# Nanobody design against a PRC-barrel domain-containing protein

Target, a PRC-barrel domain-containing protein: MIQMPPSGFGREILNRPILDGAGDTLGYLSDFIFDPRSGKVVSLLVLISEELDPALLPWPVKKGLLEVPVEEVAEISNAIRLHQ

Starting binder, a 125-residue nanobody (VHH): QVQLQESGGGLVQAGGSLRLSCAASGHTSSIKAMGWFRQAPGKEREFVGAITMLPGRTSYADSVKDRFTISRDNAKNTVYLEMNNLKPEDTAVYYCAAIAKYVKSIRSESNYDYWGQGTQVTVSS

Predicted starting complex, target first:
């Protein structure tokens, strides 16, 4: 379960940095995957920093973007912080 | 701000086994990978193997593949190098190293930010 501000426009969080649990930048939010039947966000699509090989990460690449399950998100503020 | 301490080196007969340990301390939450390098007398330091902290993916030099295994202790910031079927050409100082940033390769020495003091492994015939 992600922690979100009370409400906001989805496009406002696009391009925010994605930080791991240690505060290091993984990449930048590019898009979402949602379940159209429920309307719930399923995954974040993350544009990874060019100095990182996605093969070294636990999440798959989908359409050139790292697919991070929404459950990995710990906090959304100026940045999107992951649990780990 | 990360310290690495190797242990487990020593003298071993050819065909024998040895297990090296590397304990990390300090600001260990930033560690993305830990690896082993070795340097034999008169030779350049070479990559032996490495493991990522998440998801625990390993990579090995061809010369040690199938004989050496890297593992980590989930409860500690410790990685191990299990060396089996040792040969005299494995004689070297073995260094533990750590990467504290996201990188293109865990095989490249230049990506490693922190280094241990090294532990001597000597394989006699």
């Amino acid at each position: 379960m992600i922690q979100m501000p009370p409400s906001g426009f989805g496009r406002e969080i696009l391009n925010r940095p994605i930080l791991d649990g240690a505060g290091d930048t993984l990449g930048y939010l590019s898009d979402f995957i949602f379940d159209p039947r429920s309307g719930k966000v399923v995954s974040l699509l993350v544009l990874i920093s060019e100095e990182l090989d996605p093969a070294l990460l636990p999440w798959p690449v989908k359409k050139g973007l790292l697919e991070v399950p929404v459950e990995e998100v710990a906090e959304i503020s100026n940045a999107i912080r992951l649990h780990q | 701000q990360v310290q690495l301490q190797e242990s487990g080196g020593g003298l071993v007969q050819a065909g024998g086994s040895l297990r090296l340990s590397c304990a990390a301390s300090g600001h260990t939450s930033s560690i993305k990978a830990m690896g082993w390098f070795r340097q034999a007398p008169g030779k350049e330091r070479e990559f032996v193997g490495a493991i990522t902290m998440l998801p625990g993916r390993t990579s090995y030099a061809d010369s040690v593949k199938d004989r050496f295994t890297i593992s980590r202790d989930n409860a500690k910031n410790t990685v191990y190098l299990e060396m089996n079927n040792l040969k005299p050409e494995d004689t070297a100082v073995y260094y533990c190293a750590a990467i504290a940033k996201y990188v293109k390769s865990i095989r490249s020495e230049s990506n490693y930010d922190y280094w241990g003091q090294g532990t001597q492994v000597t394989v006699s015939s």

The site was made mostly of target loops. One side held the acidic D20 and D24, near A22, T25 and the strand residue L26. The other ran from E50 to W59, through a short helix at P54, A55 and L56, with Q84 close by. Residues are numbered sequentially along each chain, without an antibody numbering scheme. Every structure and binding outcome described here was computed, and none was measured.

In the starting design, the binder's K32 in CDR1 formed salt bridges with the target's D20 and D24. CDR2 met the target's A55 to P58 and Q84, while CDR3 reached both sides of the site. Each variant was made from the best design so far, called the working design, and compared with it.

Variant 1. The binder received L to Y at position 54 and V to Y at position 103, and my guess from the prediction is that the pair greatly weakened binding. L54 in CDR2 had rested against the target's P58 and Q84, and V103 in CDR3 had made a backbone hydrogen bond with the target's D53. The variant had no reliable modelled pose, so its contacts were unknown. Aromatic rings may have been too bulky, but neither replacement could be blamed alone.

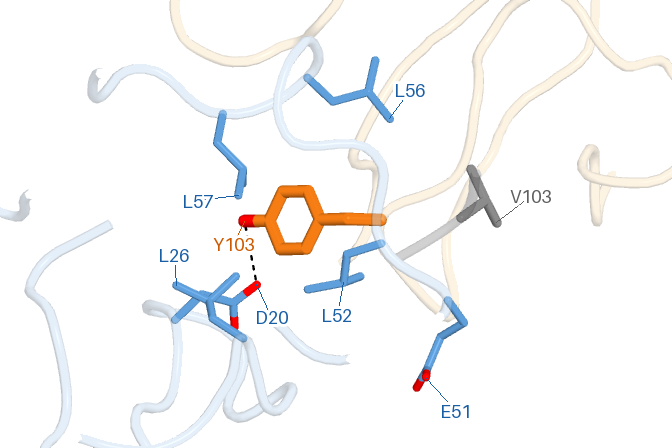
V to Y at binder position 103, with the old side chain in gray, the new one in orange and target residues including E51, L52 and L56 in blue. These views use one predicted model apiece and draw its polar contacts as dashes; the text goes by what most predictions agree on, which may be fewer bonds.

Variant 2. The computed verdict on K to Y at position 32 was sharply reduced binding. The binder's lysine had lain against the target's D24 and paired its positive charge with both D20 and D24. No trustworthy pose emerged with tyrosine, which is uncharged and could not have kept those salt bridges.

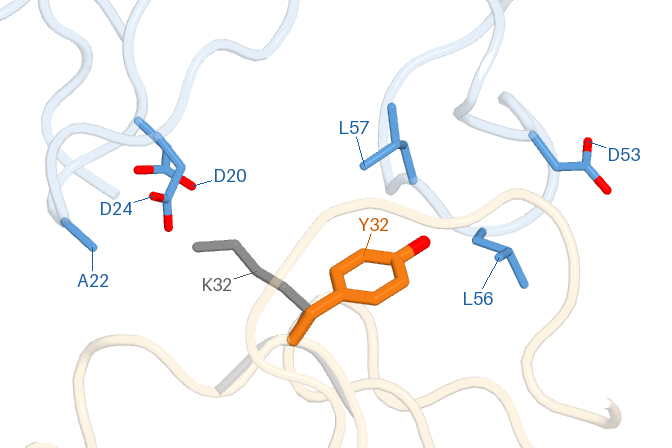
K to Y at position 32, laid onto the earlier pose, with target residues including D20, A22 and D24.

Variant 3. The predicted effect of K to R at position 32, judged against the working design, was a large reduction in binding. Arginine kept the positive charge that had faced the target's D20 and D24, yet the model could not place the binder with confidence. Charge alone therefore seemed insufficient. Lysine's compact amino group may have fitted the aspartates in a way that arginine's broad, flat end could not.

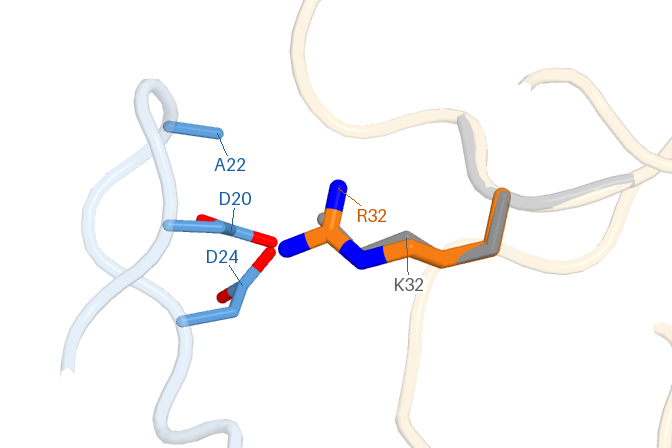
K to R at position 32, laid onto the earlier pose, with target D20, A22 and D24.

Variant 4. From what the model said, Y to N at position 102 likely diminished binding severely. This CDR3 tyrosine had hydrogen-bonded to the target's D20 and lain against D20, D24, T25, L26, L52 and L57, linking both sides of the site. Asparagine can also form hydrogen bonds, but it is short and offers little nonpolar surface to leucines. That plausibly explained why no dependable pose was found.

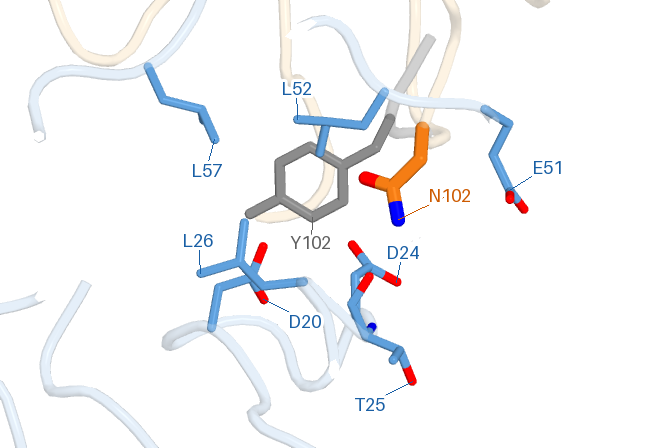
Y to N at position 102, laid onto the earlier pose, with target residues including D20, L26, L52 and L57.

Variant 5. My guess, based on the model, is that K to H at position 32 weakened binding greatly. The binder's position on the target again became uncertain. Histidine is shorter than lysine and mostly uncharged at neutral pH, so it probably could not take over the salt bridges to the target's D20 and D24.

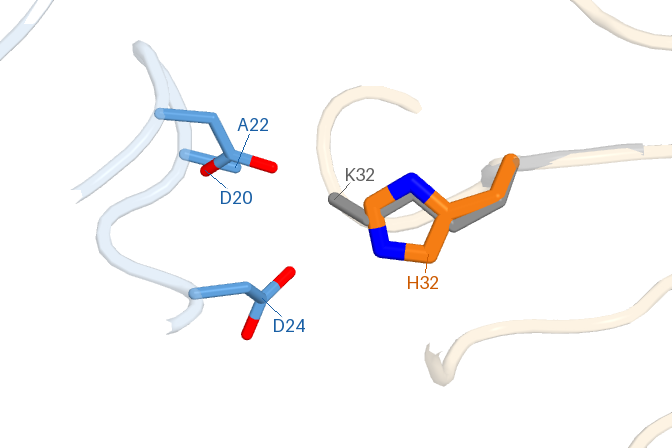
K to H at position 32, laid onto the earlier pose, with target D20, A22 and D24.

Variant 6. The predicted verdict on Y to F at position 102 together with V to A at position 103 was much reduced binding. Phenylalanine lacked the hydroxyl for the hydrogen bond to the target's D20. Alanine could in principle have kept the backbone bond to the target's D53, though its smaller side chain may have supported CDR3 less well. The pose was too uncertain to show either effect, and the pair left each replacement's share unresolved.

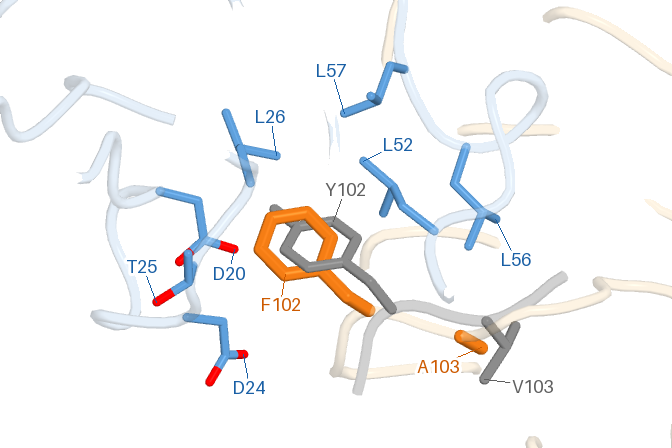
Y to F at position 102 and V to A at position 103, with target residues including D20, L26, L52 and L57.

Variant 7. The modelled effect of K to P at position 104 was an improvement in binding over the working design. This CDR3 lysine had hydrogen-bonded to the backbone of the target's E50 and made a backbone-to-backbone bond with E51. Proline gave up those bonds but still leaned on E51, and the binder's Y102 gained contact with the target's L56. Because proline restricts the backbone, it may have held the loop in a shape that suited the site. This variant became the working design.

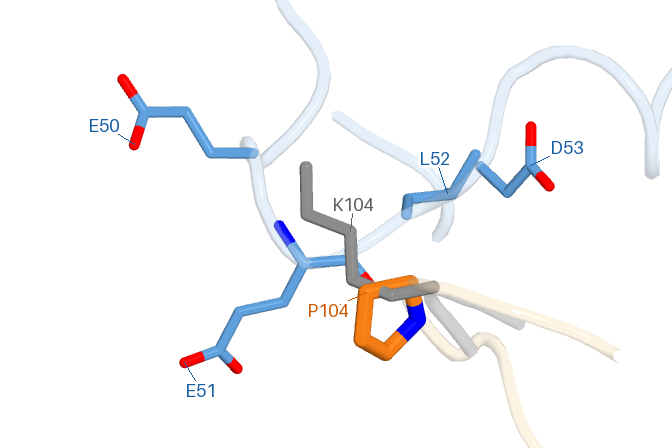
K to P at position 104, with target E50, E51, L52 and D53.

Variant 8. According to the model, S to K at position 29 with Y to W at position 102 likely diminished binding a great deal. In CDR1, S29 had only grazed the target's A22, whereas K29 hydrogen-bonded to the backbone of the target's G21. W102 kept a hydrogen bond to the target's D20 and the leucine contacts, but no longer lay against T25. The larger ring may have fitted less well, although these modest contact changes did not explain so large a drop, and neither replacement was tested alone. The working design stayed as it was.

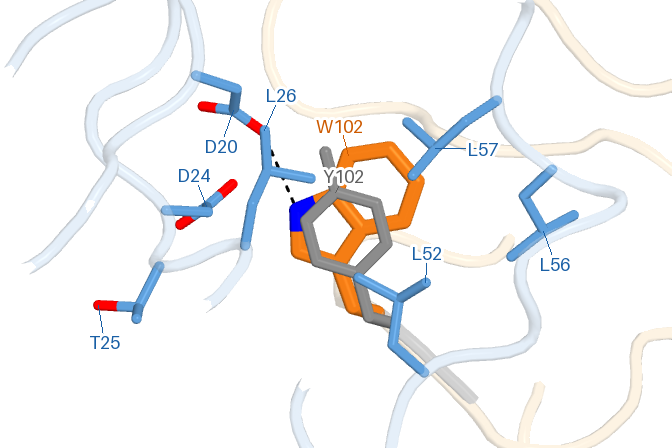
Y to W at position 102, with target residues including D20, T25, L26 and L52.

Variant 9. For P to Y at position 55 with S to T at position 105, my guess from the computation is that binding was greatly weakened. P55 in CDR2 had sat against the target's L57 and P58. Tyrosine kept P58, lost L57 and reached the target's E72 with a hydrogen bond, while the binder's R57 lost its bond to the backbone of the target's A55. Position 105 in CDR3 only brushed the target's D53 with either residue. The visible changes were thus in CDR2, but threonine could not be cleared of a role.

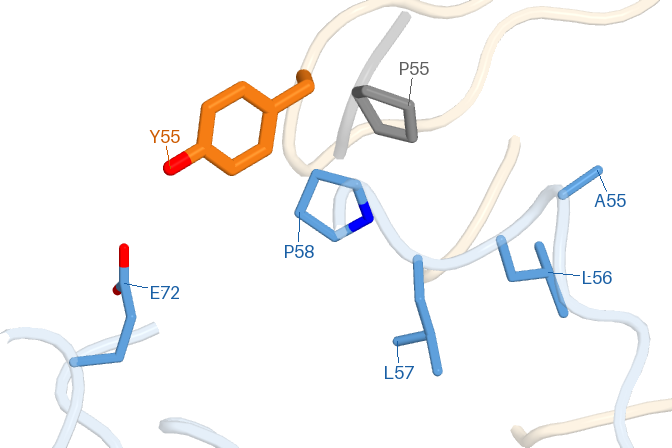
P to Y at position 55, with target residues including A55, L57, P58 and E72.

Variant 10. The model's verdict on S to E at position 29 with P to K at position 55 was reduced binding. E29, like serine, hardly met the target's A22. K55 kept contact with the target's P58 and formed a salt bridge with E72, and the binder's I106 gained a backbone hydrogen bond to the target's D53 and contact with A55. However, the target's L57 lost contact with binder positions 55 and 102, and the binder's R57 lost its bond to the A55 backbone. These losses may have outweighed the gains, or E29 may have brought unwelcome negative charge near an acidic loop.

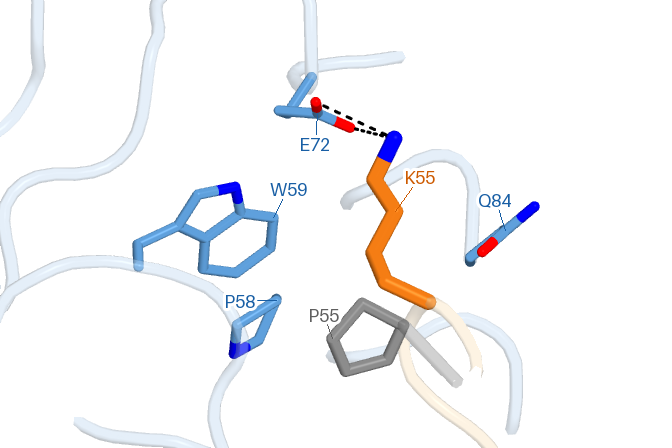
P to K at position 55, with the old binder laid onto the new pose, and target P58, W59, E72 and Q84.

Variant 11. The expected effect of P to K at position 104 with N to Y at position 111, judged against the working design, was a reduction in binding. Lysine restored the backbone bond with the target's E51, but the binder's Y102 lost the target's L56. Position 111 in CDR3 had no lasting target contact before or after. The result mirrored variant 7, so removing proline could have accounted for it, leaving the effect of Y111 unknown.

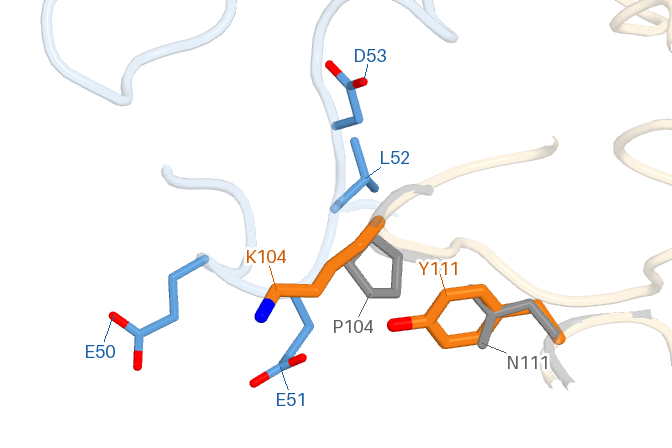
P to K at position 104 and N to Y at position 111, with target E50, E51, L52 and D53.

Variant 12. From what the model said, P to R at position 104 likely diminished binding sharply. Arginine hydrogen-bonded to the backbones of the target's E50 and E51, but lacked proline's packing against E51. The binder's Y102 again lost the target's L56, and the binder's R57 lost a bond to the backbone of the target's L57. Even beside two glutamates, loop shape appeared to matter more here than positive charge or added hydrogen bonds.

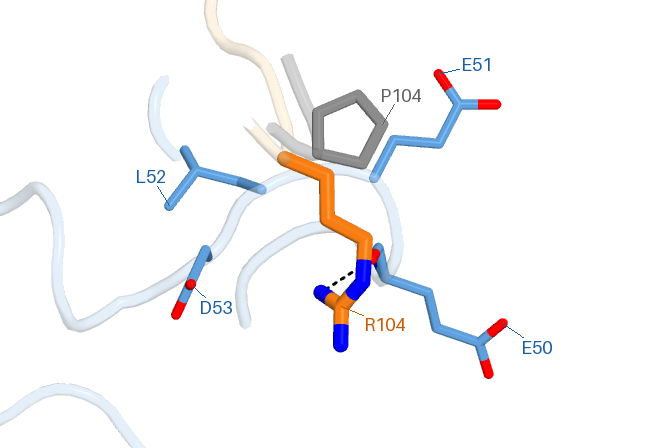
P to R at position 104, with target E50, E51, L52 and D53.

Variant 13. My guess from the modelling is that Y to F at position 102, this time alone, weakened binding. The ring kept all of tyrosine's packing partners and added the target's D24, but the hydrogen bond to the target's D20 disappeared. This suggested that the hydroxyl made a contribution that the ring's packing could not replace.

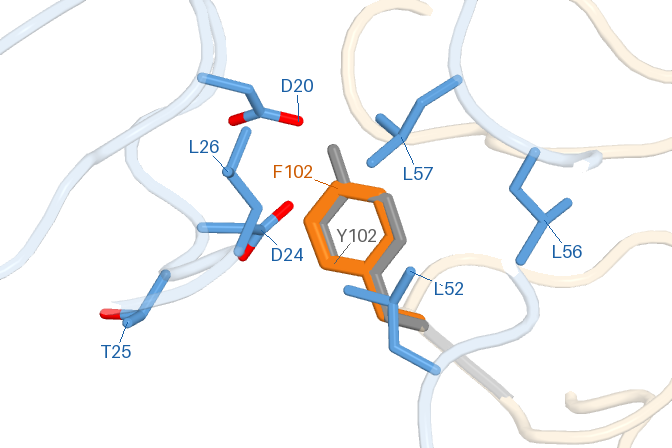
Y to F at position 102, with target residues including D20, D24, L26 and L56.

Variant 14. The computed verdict on S to Y at position 30 was greatly reduced binding. This CDR1 serine had made only glancing contact with the target's A22 and D24, and tyrosine settled against A22. The contacts did not explain the drop, though a large ring might have strained the loop that carried the binder's K32.

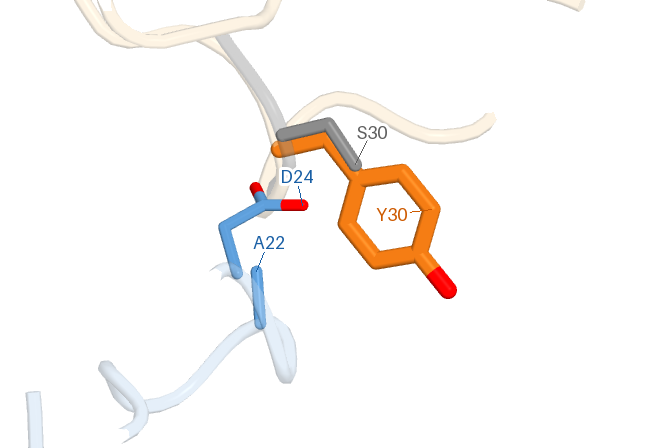
S to Y at position 30, with target A22 and D24.

Variant 15. The predicted effect of K to L at position 32 was a steep reduction in binding relative to the working design. Leucine offered only hydrocarbon to the target's D20 and D24 in place of salt bridges, and no credible pose was obtained. Together with tyrosine, arginine and histidine, it pointed to a need for both the charge and the shape of lysine.

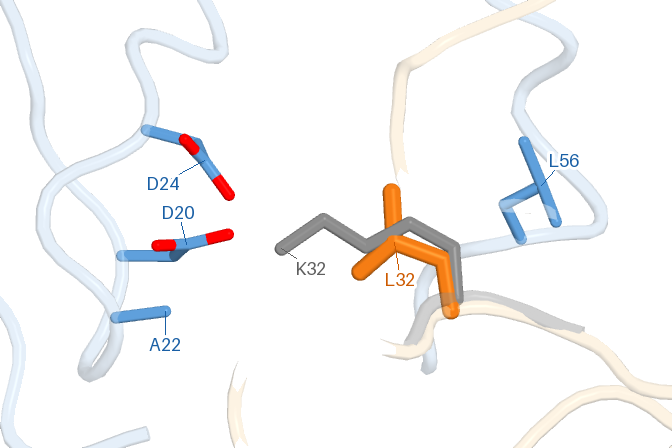
K to L at position 32, laid onto the earlier pose, with target residues including D20, A22 and D24.

Variant 16. According to the model, L to I at position 54 with P to G at position 55 likely enhanced binding. I54 kept leucine's contacts with the target's P58 and Q84 and added W59. G55 gave up proline's packing on the target's L57 and P58, only skimming P58 and Q84. The binder's R57 traded its bond to the target's A55 backbone for one to the P54 backbone, and the binder's I106 gained a backbone bond to the target's D53. Glycine's flexibility may have let CDR2 resettle around the branched isoleucine, but the credit belonged to the pair. Both replacements were kept.

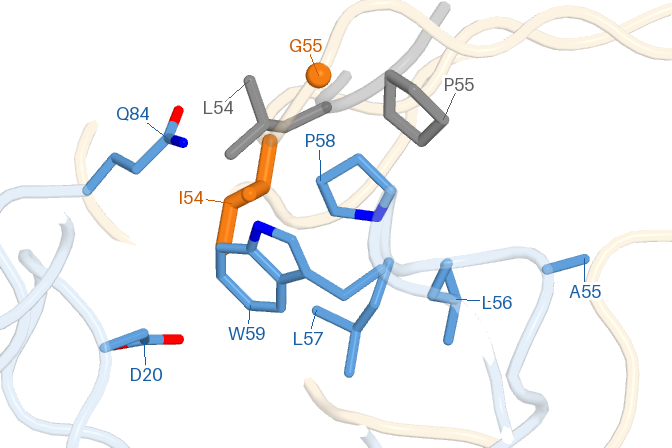
L to I at position 54 and P to G at position 55, with target residues including L57, P58, W59 and Q84.

Variant 16 was the best design overall, carrying I54, G55 and P104. It was predicted to bind far better than the starting design, although its modelled interface was only moderately confident.

Final sequence: QVQLQESGGGLVQAGGSLRLSCAASGHTSSIKAMGWFRQAPGKEREFVGAITMIGGRTSYADSVKDRFTISRDNAKNTVYLEMNNLKPEDTAVYYCAAIAKYVPSIRSESNYDYWGQGTQVTVSS

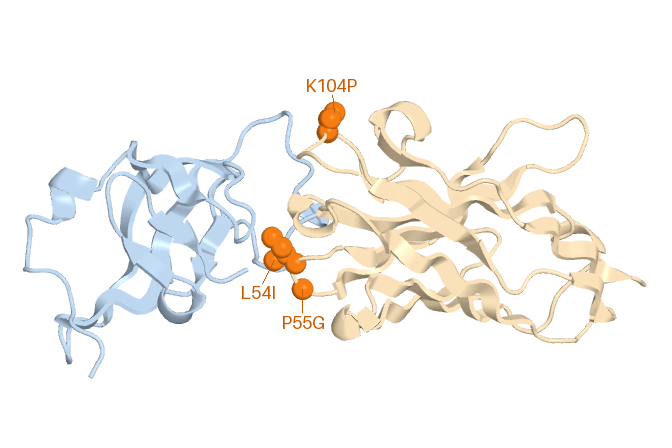
The whole final complex, with the target in pale blue, the binder in pale orange and the side chains that differ from the start as orange spheres.

On this target, the predictions favored lysine at binder position 32 to pair with the target's D20 and D24. At position 102 they favored tyrosine, with a hydroxyl for D20 and a ring for T25, L26, L52 and L56. Proline at 104 was preferred against the target's E51, with the binder's V103 and I106 making backbone bonds to D53. In CDR2 they favored isoleucine at 54 against the target's P58, W59 and Q84, combined with glycine at 55. The binder's T52 and R57, never varied, also met the target's short helix.

The predictions argued against every tested substitute for K32, asparagine or phenylalanine at 102, lysine or arginine at 104, and tyrosine at 30. Tryptophan at 102, tyrosine at 54 or 103, and tyrosine or lysine at 55 fared poorly too, though only in combination with other replacements. New polar contacts to the target's G21 or E72 came with no predicted gain overall, and the favored designs appeared to be those whose loops fitted the site while keeping K32 and Y102 in place.